# An antibody Fv interface on a glyoxalase-like domain

The target is a glyoxalase-like domain protein from Streptomyces, and the sequence used may represent one domain of it. The binding site spans a helix near the C terminus, neighbouring strands and their adjoining loops.

Target sequence: MTILKTYARLWADDLDRALPLLEQLTGEQPHLRVTFHAVGLGAIGDFLVIAGPAEERAKYSHASATVVVDDLDALQATLESADATINTPATDGPTGRFLYARHADGAGVEYVEWNAELVRRLIHA

Starting Fv: VH: QVQLQESGPGLVKPSQTLSLTCSFSGFSLTIRNEAVGWIRQPSGKGLEWLAYIFHDGDGDYNPSLKSRLTISKDTSKNQVSLKITSVTAADTAVYFCARRDLLILDYWGQGTLVTVSS VL: DIQMTQSTSSLSASVGDRVTITCRASQRIRNYLAWYQQKPGKAVKLLIYYASYLQSGVPSRFSGSGSGTDYTLTISSLQQEDFATYFCQQSFSGPWTFGQGTKLEIK

Co-folded model of the target and the binder:
Amino acid sequence: MTILKTYARLWADDLDRALPLLEQLTGEQPHLRVTFHAVGLGAIGDFLVIAGPAEERAKYSHASATVVVDDLDALQATLESADATINTPATDGPTGRFLYARHADGAGVEYVEWNAELVRRLIHA
Amino acid sequence: QVQLQESGPGLVKPSQTLSLTCSFSGFSLTIRNEAVGWIRQPSGKGLEWLAYIFHDGDGDYNPSLKSRLTISKDTSKNQVSLKITSVTAADTAVYFCARRDLLILDYWGQGTLVTVSS
Amino acid sequence: DIQMTQSTSSLSASVGDRVTITCRASQRIRNYLAWYQQKPGKAVKLLIYYASYLQSGVPSRFSGSGSGTDYTLTISSLQQEDFATYFCQQSFSGPWTFGQGTKLEIK
């Protein structure tokens, strides 16, 4: 099991308003932009912007990071052996399977296993 | 508004090279998750993915056809081209270009018929 | 390669009917499944992506469902403009493959 990418989560009302500063700071363009339920997701550098109405994006505010892994099942086993709680079980999403966990120390993290073609295109490019 | 339009020769003789061009507007093929690809459909048959090309020029080819296919782009003209070498009657089809966004083909052209006369 | 099978090649229905079109993958595809509408001489139209997400501009009478290997496109109240051929397509693993299509014809 390998961690492929770690994103710091950021919250915004509007993705188009939030991305220009991050483009300036990172010197990059977004490498991922999708809609998921009622929020927009924008990945740029090591940031993941979650944008939308406050009530909708608040559903995701319990996690501070999104971590892309190559084997979500192996990751879950490791988390459980370290007394983490799986708050959201492995669920299918538009880029791959994801879960939410709370570590024994209280840290909230989204772990995601992306489709292999997306890993190749978006991370290893 | 995203739009794609195919152009091609209409008729090609066996053993020649088939060249197709996709002209697009409403996007510039500048984001890593974007690509333009080609799909074909023989008369009365299913769809077959051929190739697509990403913003950085990386091409991805259907393995069964890879030795005969070349995909390229000209970003200054918003165009993507496909060449198929050594054509036979089996290459007679309607050829579509489409935009790939992540793992979907969200916008397609109207298609262009290419007939290989044998 | 992942084979996509649409067991029904042709389906007759009337305006106002609820129509269900099915698609089966030869292995689990984790909802990496899209539905397309094709009319002769027209651009192919994406209807549903990721098994159940409605593409922008597609009427709400279209819906997708399913998981694992079995997926369904539903038209809740068929309209005149819905007579077309419908394809499923997997994007779980390359090469991306399509079902052979289901032609929806007026009864």

Nothing here is measured: structures and binding outcomes alike are computational predictions. Binder residues carry the prefix VH or VL, while unprefixed residues belong to the target. Numbering is sequential along each chain. Each round mutates the incumbent, the best design so far, and is judged against it.

## The VL CDR3 edge

Round 1 changes S to R at VL position 93, where serine has no persistent target contact. Swap in arginine and the binder is predicted to bind much like the incumbent, which stays. Arginine also finds no lasting partner, probably explaining the indifference.

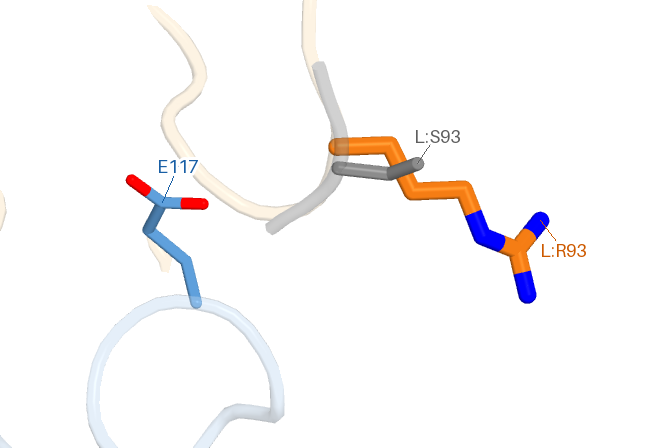
S to R at VL position 93 near target E117, with the old side chain gray, the new one orange and the target blue. Here and below, any dashes link polar atoms that lie close in one sampled model; only those that persist from model to model count as bonds in the text.

Round 2 changes F to T at VL position 92, whose backbone hydrogen-bonds to N115. The mutation leaves the predicted hold about as it was and is not kept. Threonine only grazes N115, while VL Y53 gains contact with H37. The ring appears dispensable.

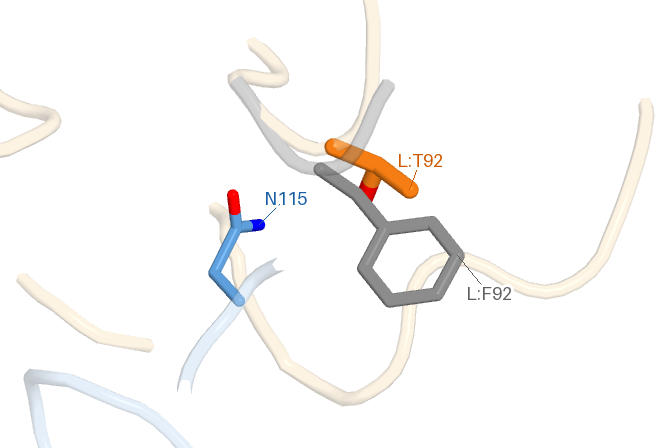
F to T at VL position 92, with target N115.

## The target helix and its flanks

Round 3 combines D to N at VH position 56, L to A at VH position 102 and N to S at VL position 31. The aspartate forms a salt bridge with R121, the leucine rests against L32, V34 and L118, and the asparagine brushes D92. The variant is predicted to bind less avidly and is discarded. No reliable pose emerges, so lost charge pairing and hydrophobic bulk are only possible causes.

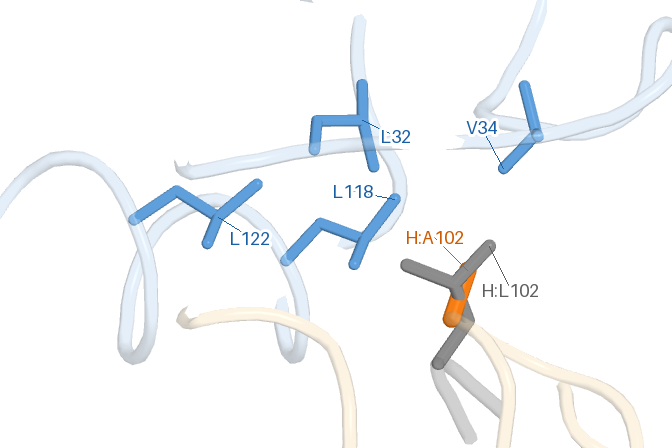
L to A at VH position 102, with target L32, V34, L118 and L122.

Round 4 introduces F to E at VH position 54, D to E at VH position 60 and F to T at VL position 92. The original residues contact R121, R120 and N115, respectively. The computed effect on binding is unfavorable, and the incumbent stands. The new geometry is uncertain, but because the VL mutation is neutral alone, suspicion falls on the VH pair.

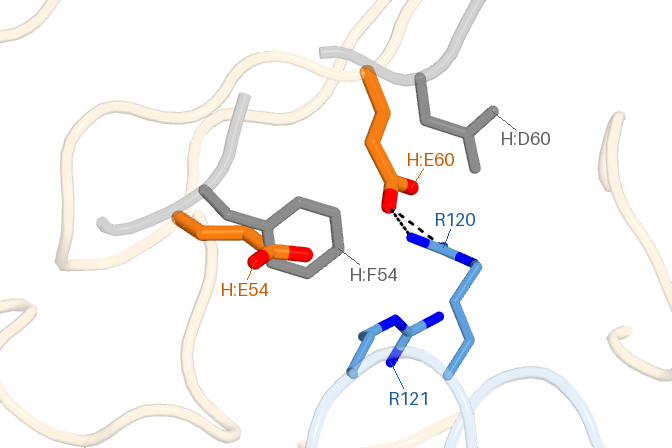
F to E at VH position 54 and D to E at VH position 60, with target R120 and R121.

Round 5 combines L to N at VH position 103, Y to T at VL position 32 and G to R at VL position 94. The leucine touches N115 and L118, the tyrosine touches N115 and hydrogen-bonds to the T95 backbone, and the glycine skims E117. With these mutations, the binder is expected to bind less avidly, and they are dropped. Without a trustworthy pose, the loss cannot be assigned.

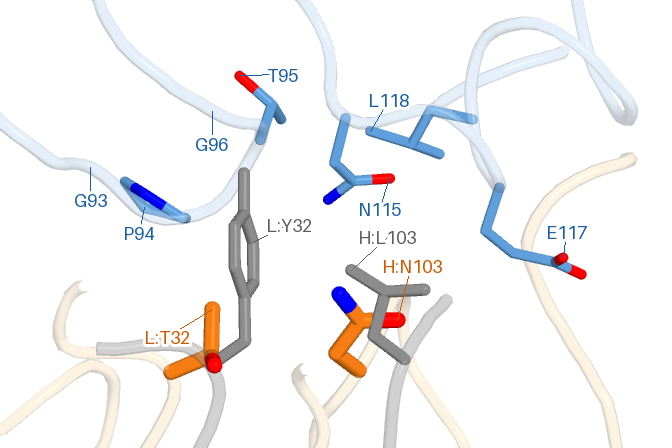
Y to T at VL position 32 and L to N at VH position 103, with target T95, N115 and L118.

Round 6 changes T to I at VH position 30, F to Y at VH position 54 and S to D at VL position 93. Only the phenylalanine has a steady contact, against R121. The predicted verdict is stabilizing for binding, and the variant becomes the incumbent. VH Y54 keeps that packing and adds a hydrogen bond to E117, while the other new residues remain unengaged. The hydroxyl is a plausible contributor, although it is not tested alone and VH R32 also trades a hydrogen bond with L122 for one with R121.

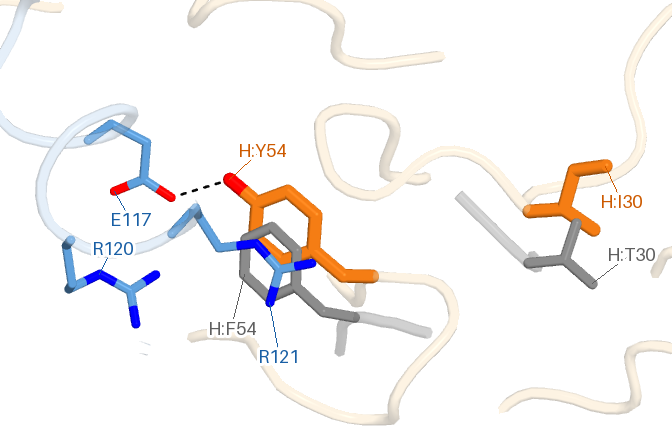
F to Y at VH position 54 and T to I at VH position 30, with target E117, R120 and R121.

Round 7 changes L to F at VH position 103, which now only brushes N115 and E117. Swap in phenylalanine and predicted binding ends up about the same, so leucine stays. The ring packs against both residues, but contacts lost elsewhere, including that of VH L102 with P94, may offset this.

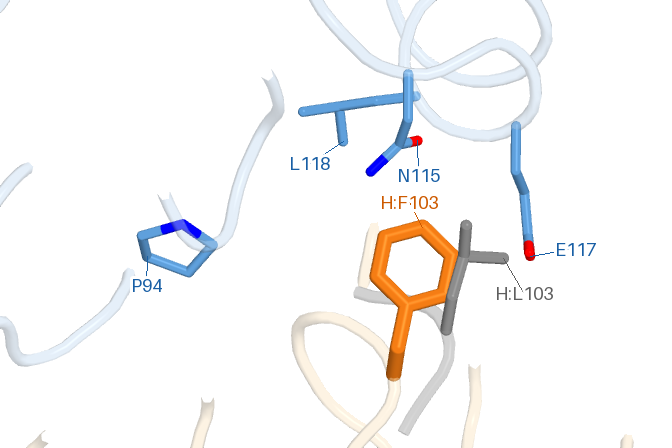
L to F at VH position 103, with target P94, N115, E117 and L118.

## The target strand and nearby loops

Round 8 combines N to S at VH position 33, S to K at VL position 52 and P to T at VL position 95. The asparagine lies against L32, and neither VL residue engages the target. The variant is predicted to bind about as well as the incumbent and is set aside. VH S33 forms a main-chain hydrogen bond with the H31 backbone, perhaps balanced by VH R32 losing contacts with R121 and L122.

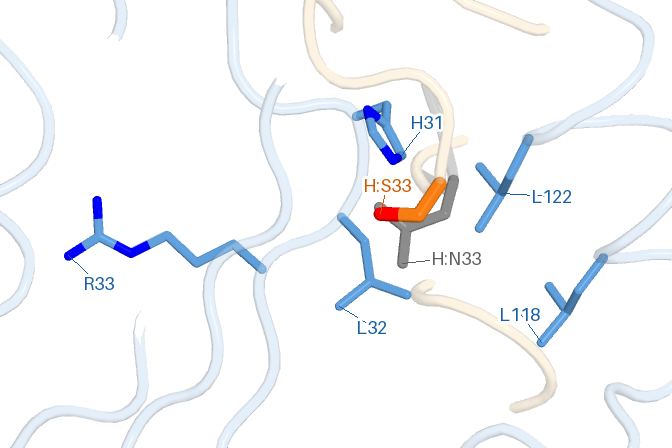
N to S at VH position 33, with target H31, L32 and R33.

Round 9 repeats N to S at VH position 33, now with D to N at VH position 101 and I to T at VL position 29, neither of which has a steady partner. The computed call is favorable, and all three are carried forward. VH S33 bonds to the H31 backbone and touches L32, VH N101 hydrogen-bonds to the R33 backbone, and VL T29 makes no lasting contact. Unlike a carboxylate, an amide can donate a hydrogen bond, which may suit this strand, though no mutation is isolated.

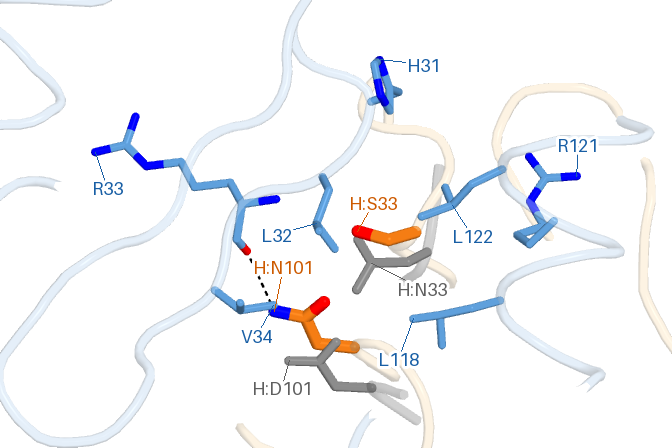
N to S at VH position 33 and D to N at VH position 101, with target H31, L32, R33 and V34.

Round 10 changes I to S at VH position 30, N to D at VH position 101 and Y to T at VL position 32. The outgoing residues respectively graze Q29, bond to the R33 backbone and rest on P94. With these mutations, the modelled binder holds less avidly, so the incumbent remains. Serine and threonine find no steady partner, and aspartate only skims R33 and V34. Losing the backbone bond, the aromatic packing or both could be responsible.

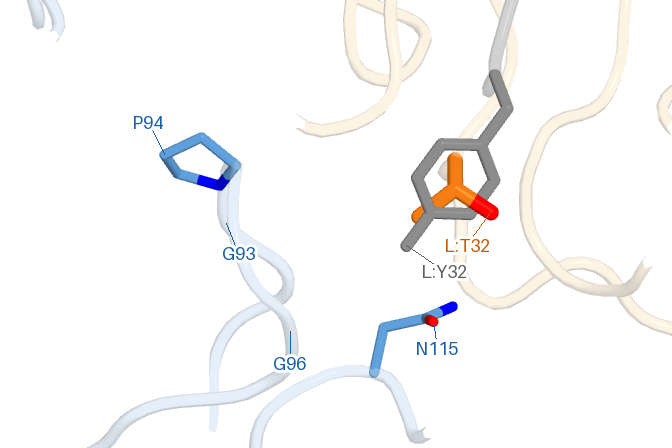
Y to T at VL position 32, with target G93, P94, G96 and N115.

## VH CDR1 and CDR2 across strand and helix

Round 11 introduces S to F at VH position 33, Y to W at VH position 54 and D to Q at VH position 56. The serine contacts H31 and L32, the tyrosine E117 and R121, and the aspartate R121. The set is predicted to destabilize binding and is not retained. VH F33 packs broadly between strand and helix, but VH W54 lacks the E117 bond and VH Q56 disengages. Extra packing apparently fails to repay the polar losses.

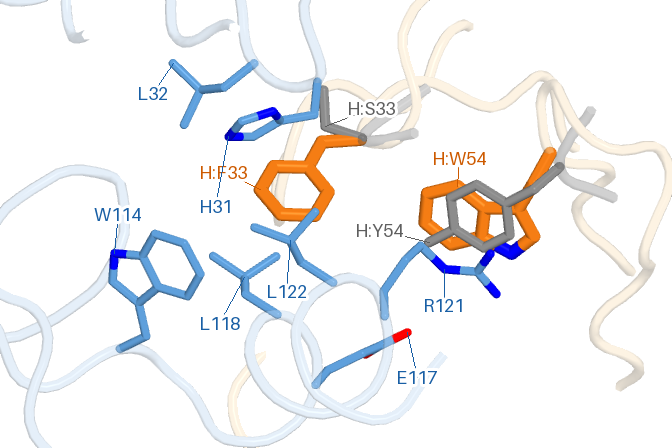
S to F at VH position 33 and Y to W at VH position 54, with target H31, L32, W114, E117 and R121.

Round 12 combines R to S at VH position 32, D to F at VH position 56 and Y to N at VL position 50. The arginine hydrogen-bonds to H31 and R121, the aspartate pairs with R121, and the tyrosine covers G93 and P94. Swap these out and the result is a weaker predicted binder, which is discarded. VH S32 still touches H31 and VL N50 bonds to the D92 backbone, but VH F56 has no partner and VH D58 loses its salt bridges. Poorer charge pairing with the helix is a likely contributor.

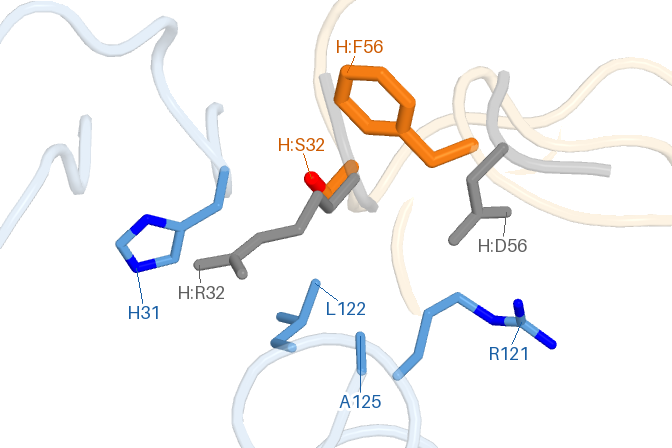
R to S at VH position 32 and D to F at VH position 56, with target H31, R121, L122 and A125.

Round 13 changes I to T at VH position 30, S to N at VH position 33 and Y to F at VH position 54. The isoleucine grazes Q29, the serine bonds to H31 and the tyrosine to E117. These reversions leave the predicted hold far looser and are rejected. Both bonds disappear, as do those from VH R32 to H31 and R121, although VH N33 reaches the R33 backbone and VH F54 still touches R121. The large drop suggests that these contacts support one another.

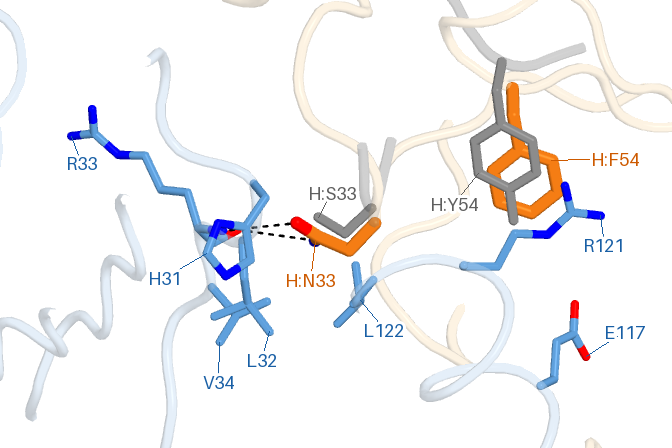
S to N at VH position 33 and Y to F at VH position 54, with target H31, R33, E117 and R121.

Round 14 combines S to D at VH position 33, Y to T at VH position 54 and Y to I at VL position 32. The serine contacts H31 and L32, the VH tyrosine E117 and R121, and the VL tyrosine P94. The variant is expected to bind less avidly than the incumbent and is dropped. VH D33 gains a salt bridge to R121 as VH D56 loses its own, VH T54 disengages, and VL I32 touches N115. The new bridge may merely replace the old, leaving the missing rings uncompensated.

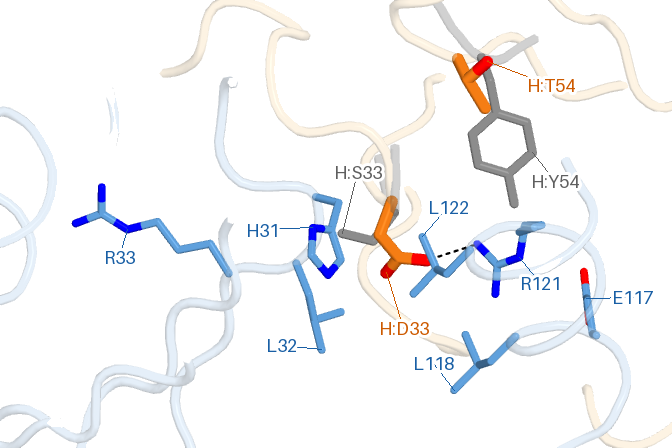
S to D at VH position 33 and Y to T at VH position 54, with target H31, L32, E117 and R121.

Round 15 changes E to Q at VH position 34, where glutamate makes only glancing contact with R33. The computed effect on binding is favorable, and the mutation is kept. Glutamine hydrogen-bonds to the R33 backbone, while VH S33 gains a bond to the H31 backbone and VH R32 loses its bond to H31. Here the gain belongs to a single mutation, probably because the amide supplies a donor that glutamate lacks.

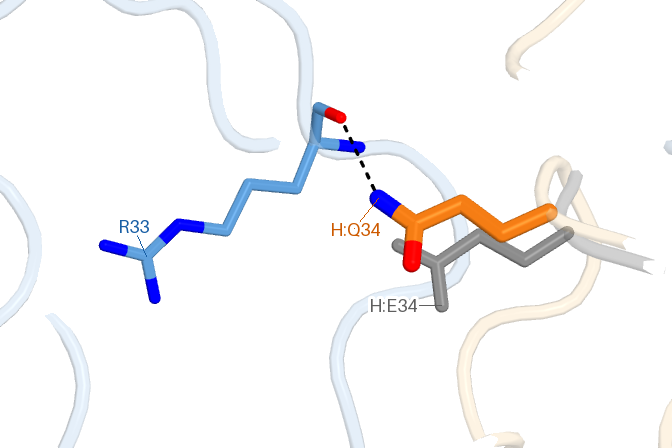
E to Q at VH position 34, with target R33.

## The interface as a whole

The round 15 design is the best overall and is predicted to bind far better than the start, with moderate confidence in its modelled interface. It carries VH I30, S33, Q34, Y54 and N101, together with VL T29 and D93.

Final Fv: VH: QVQLQESGPGLVKPSQTLSLTCSFSGFSLIIRSQAVGWIRQPSGKGLEWLAYIYHDGDGDYNPSLKSRLTISKDTSKNQVSLKITSVTAADTAVYFCARRNLLILDYWGQGTLVTVSS VL: DIQMTQSTSSLSASVGDRVTITCRASQRTRNYLAWYQQKPGKAVKLLIYYASYLQSGVPSRFSGSGSGTDYTLTISSLQQEDFATYFCQQSFDGPWTFGQGTKLEIK

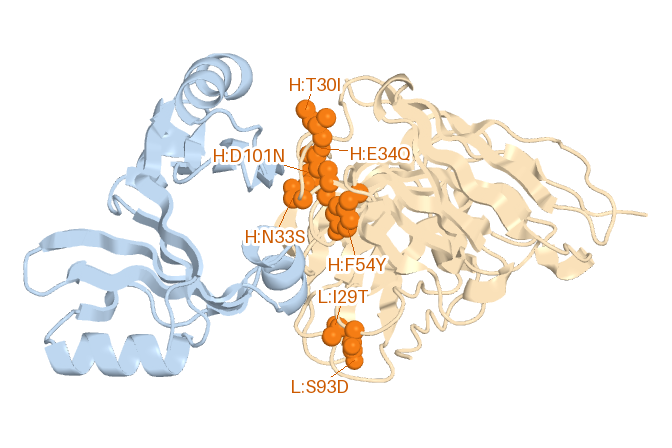
The final complex, with the target pale blue, the binder pale orange and side chains that differ from the start as orange spheres.

Along the target segment from H31 to R33, the predictions favor partners for the backbone: a small serine at VH position 33 and neutral amides at VH positions 34 and 101, supported by packing from VH I31 and VH R32. At the helix they favor complementary charges, with VH D56 and VH D58 facing R121, the latter also reaching R120, and VH R100 facing E117. Tyrosine appears preferred at VH position 54, where it lies against R121, although its E117 bond is not evident in the final model.

Hydrophobic VH L102 covers L32, V34 and L118, while VL Y32, VL Y50 and VL Y53 gather around P94. The single mutations at VL positions 92 and 93 and VH position 103 change predicted binding little. Mostly on the evidence of combined mutations, the predictions disfavor removing the acid at VH position 56, shrinking the contacting tyrosines or VH L102, and placing carboxylates where amides can bond to the strand backbone.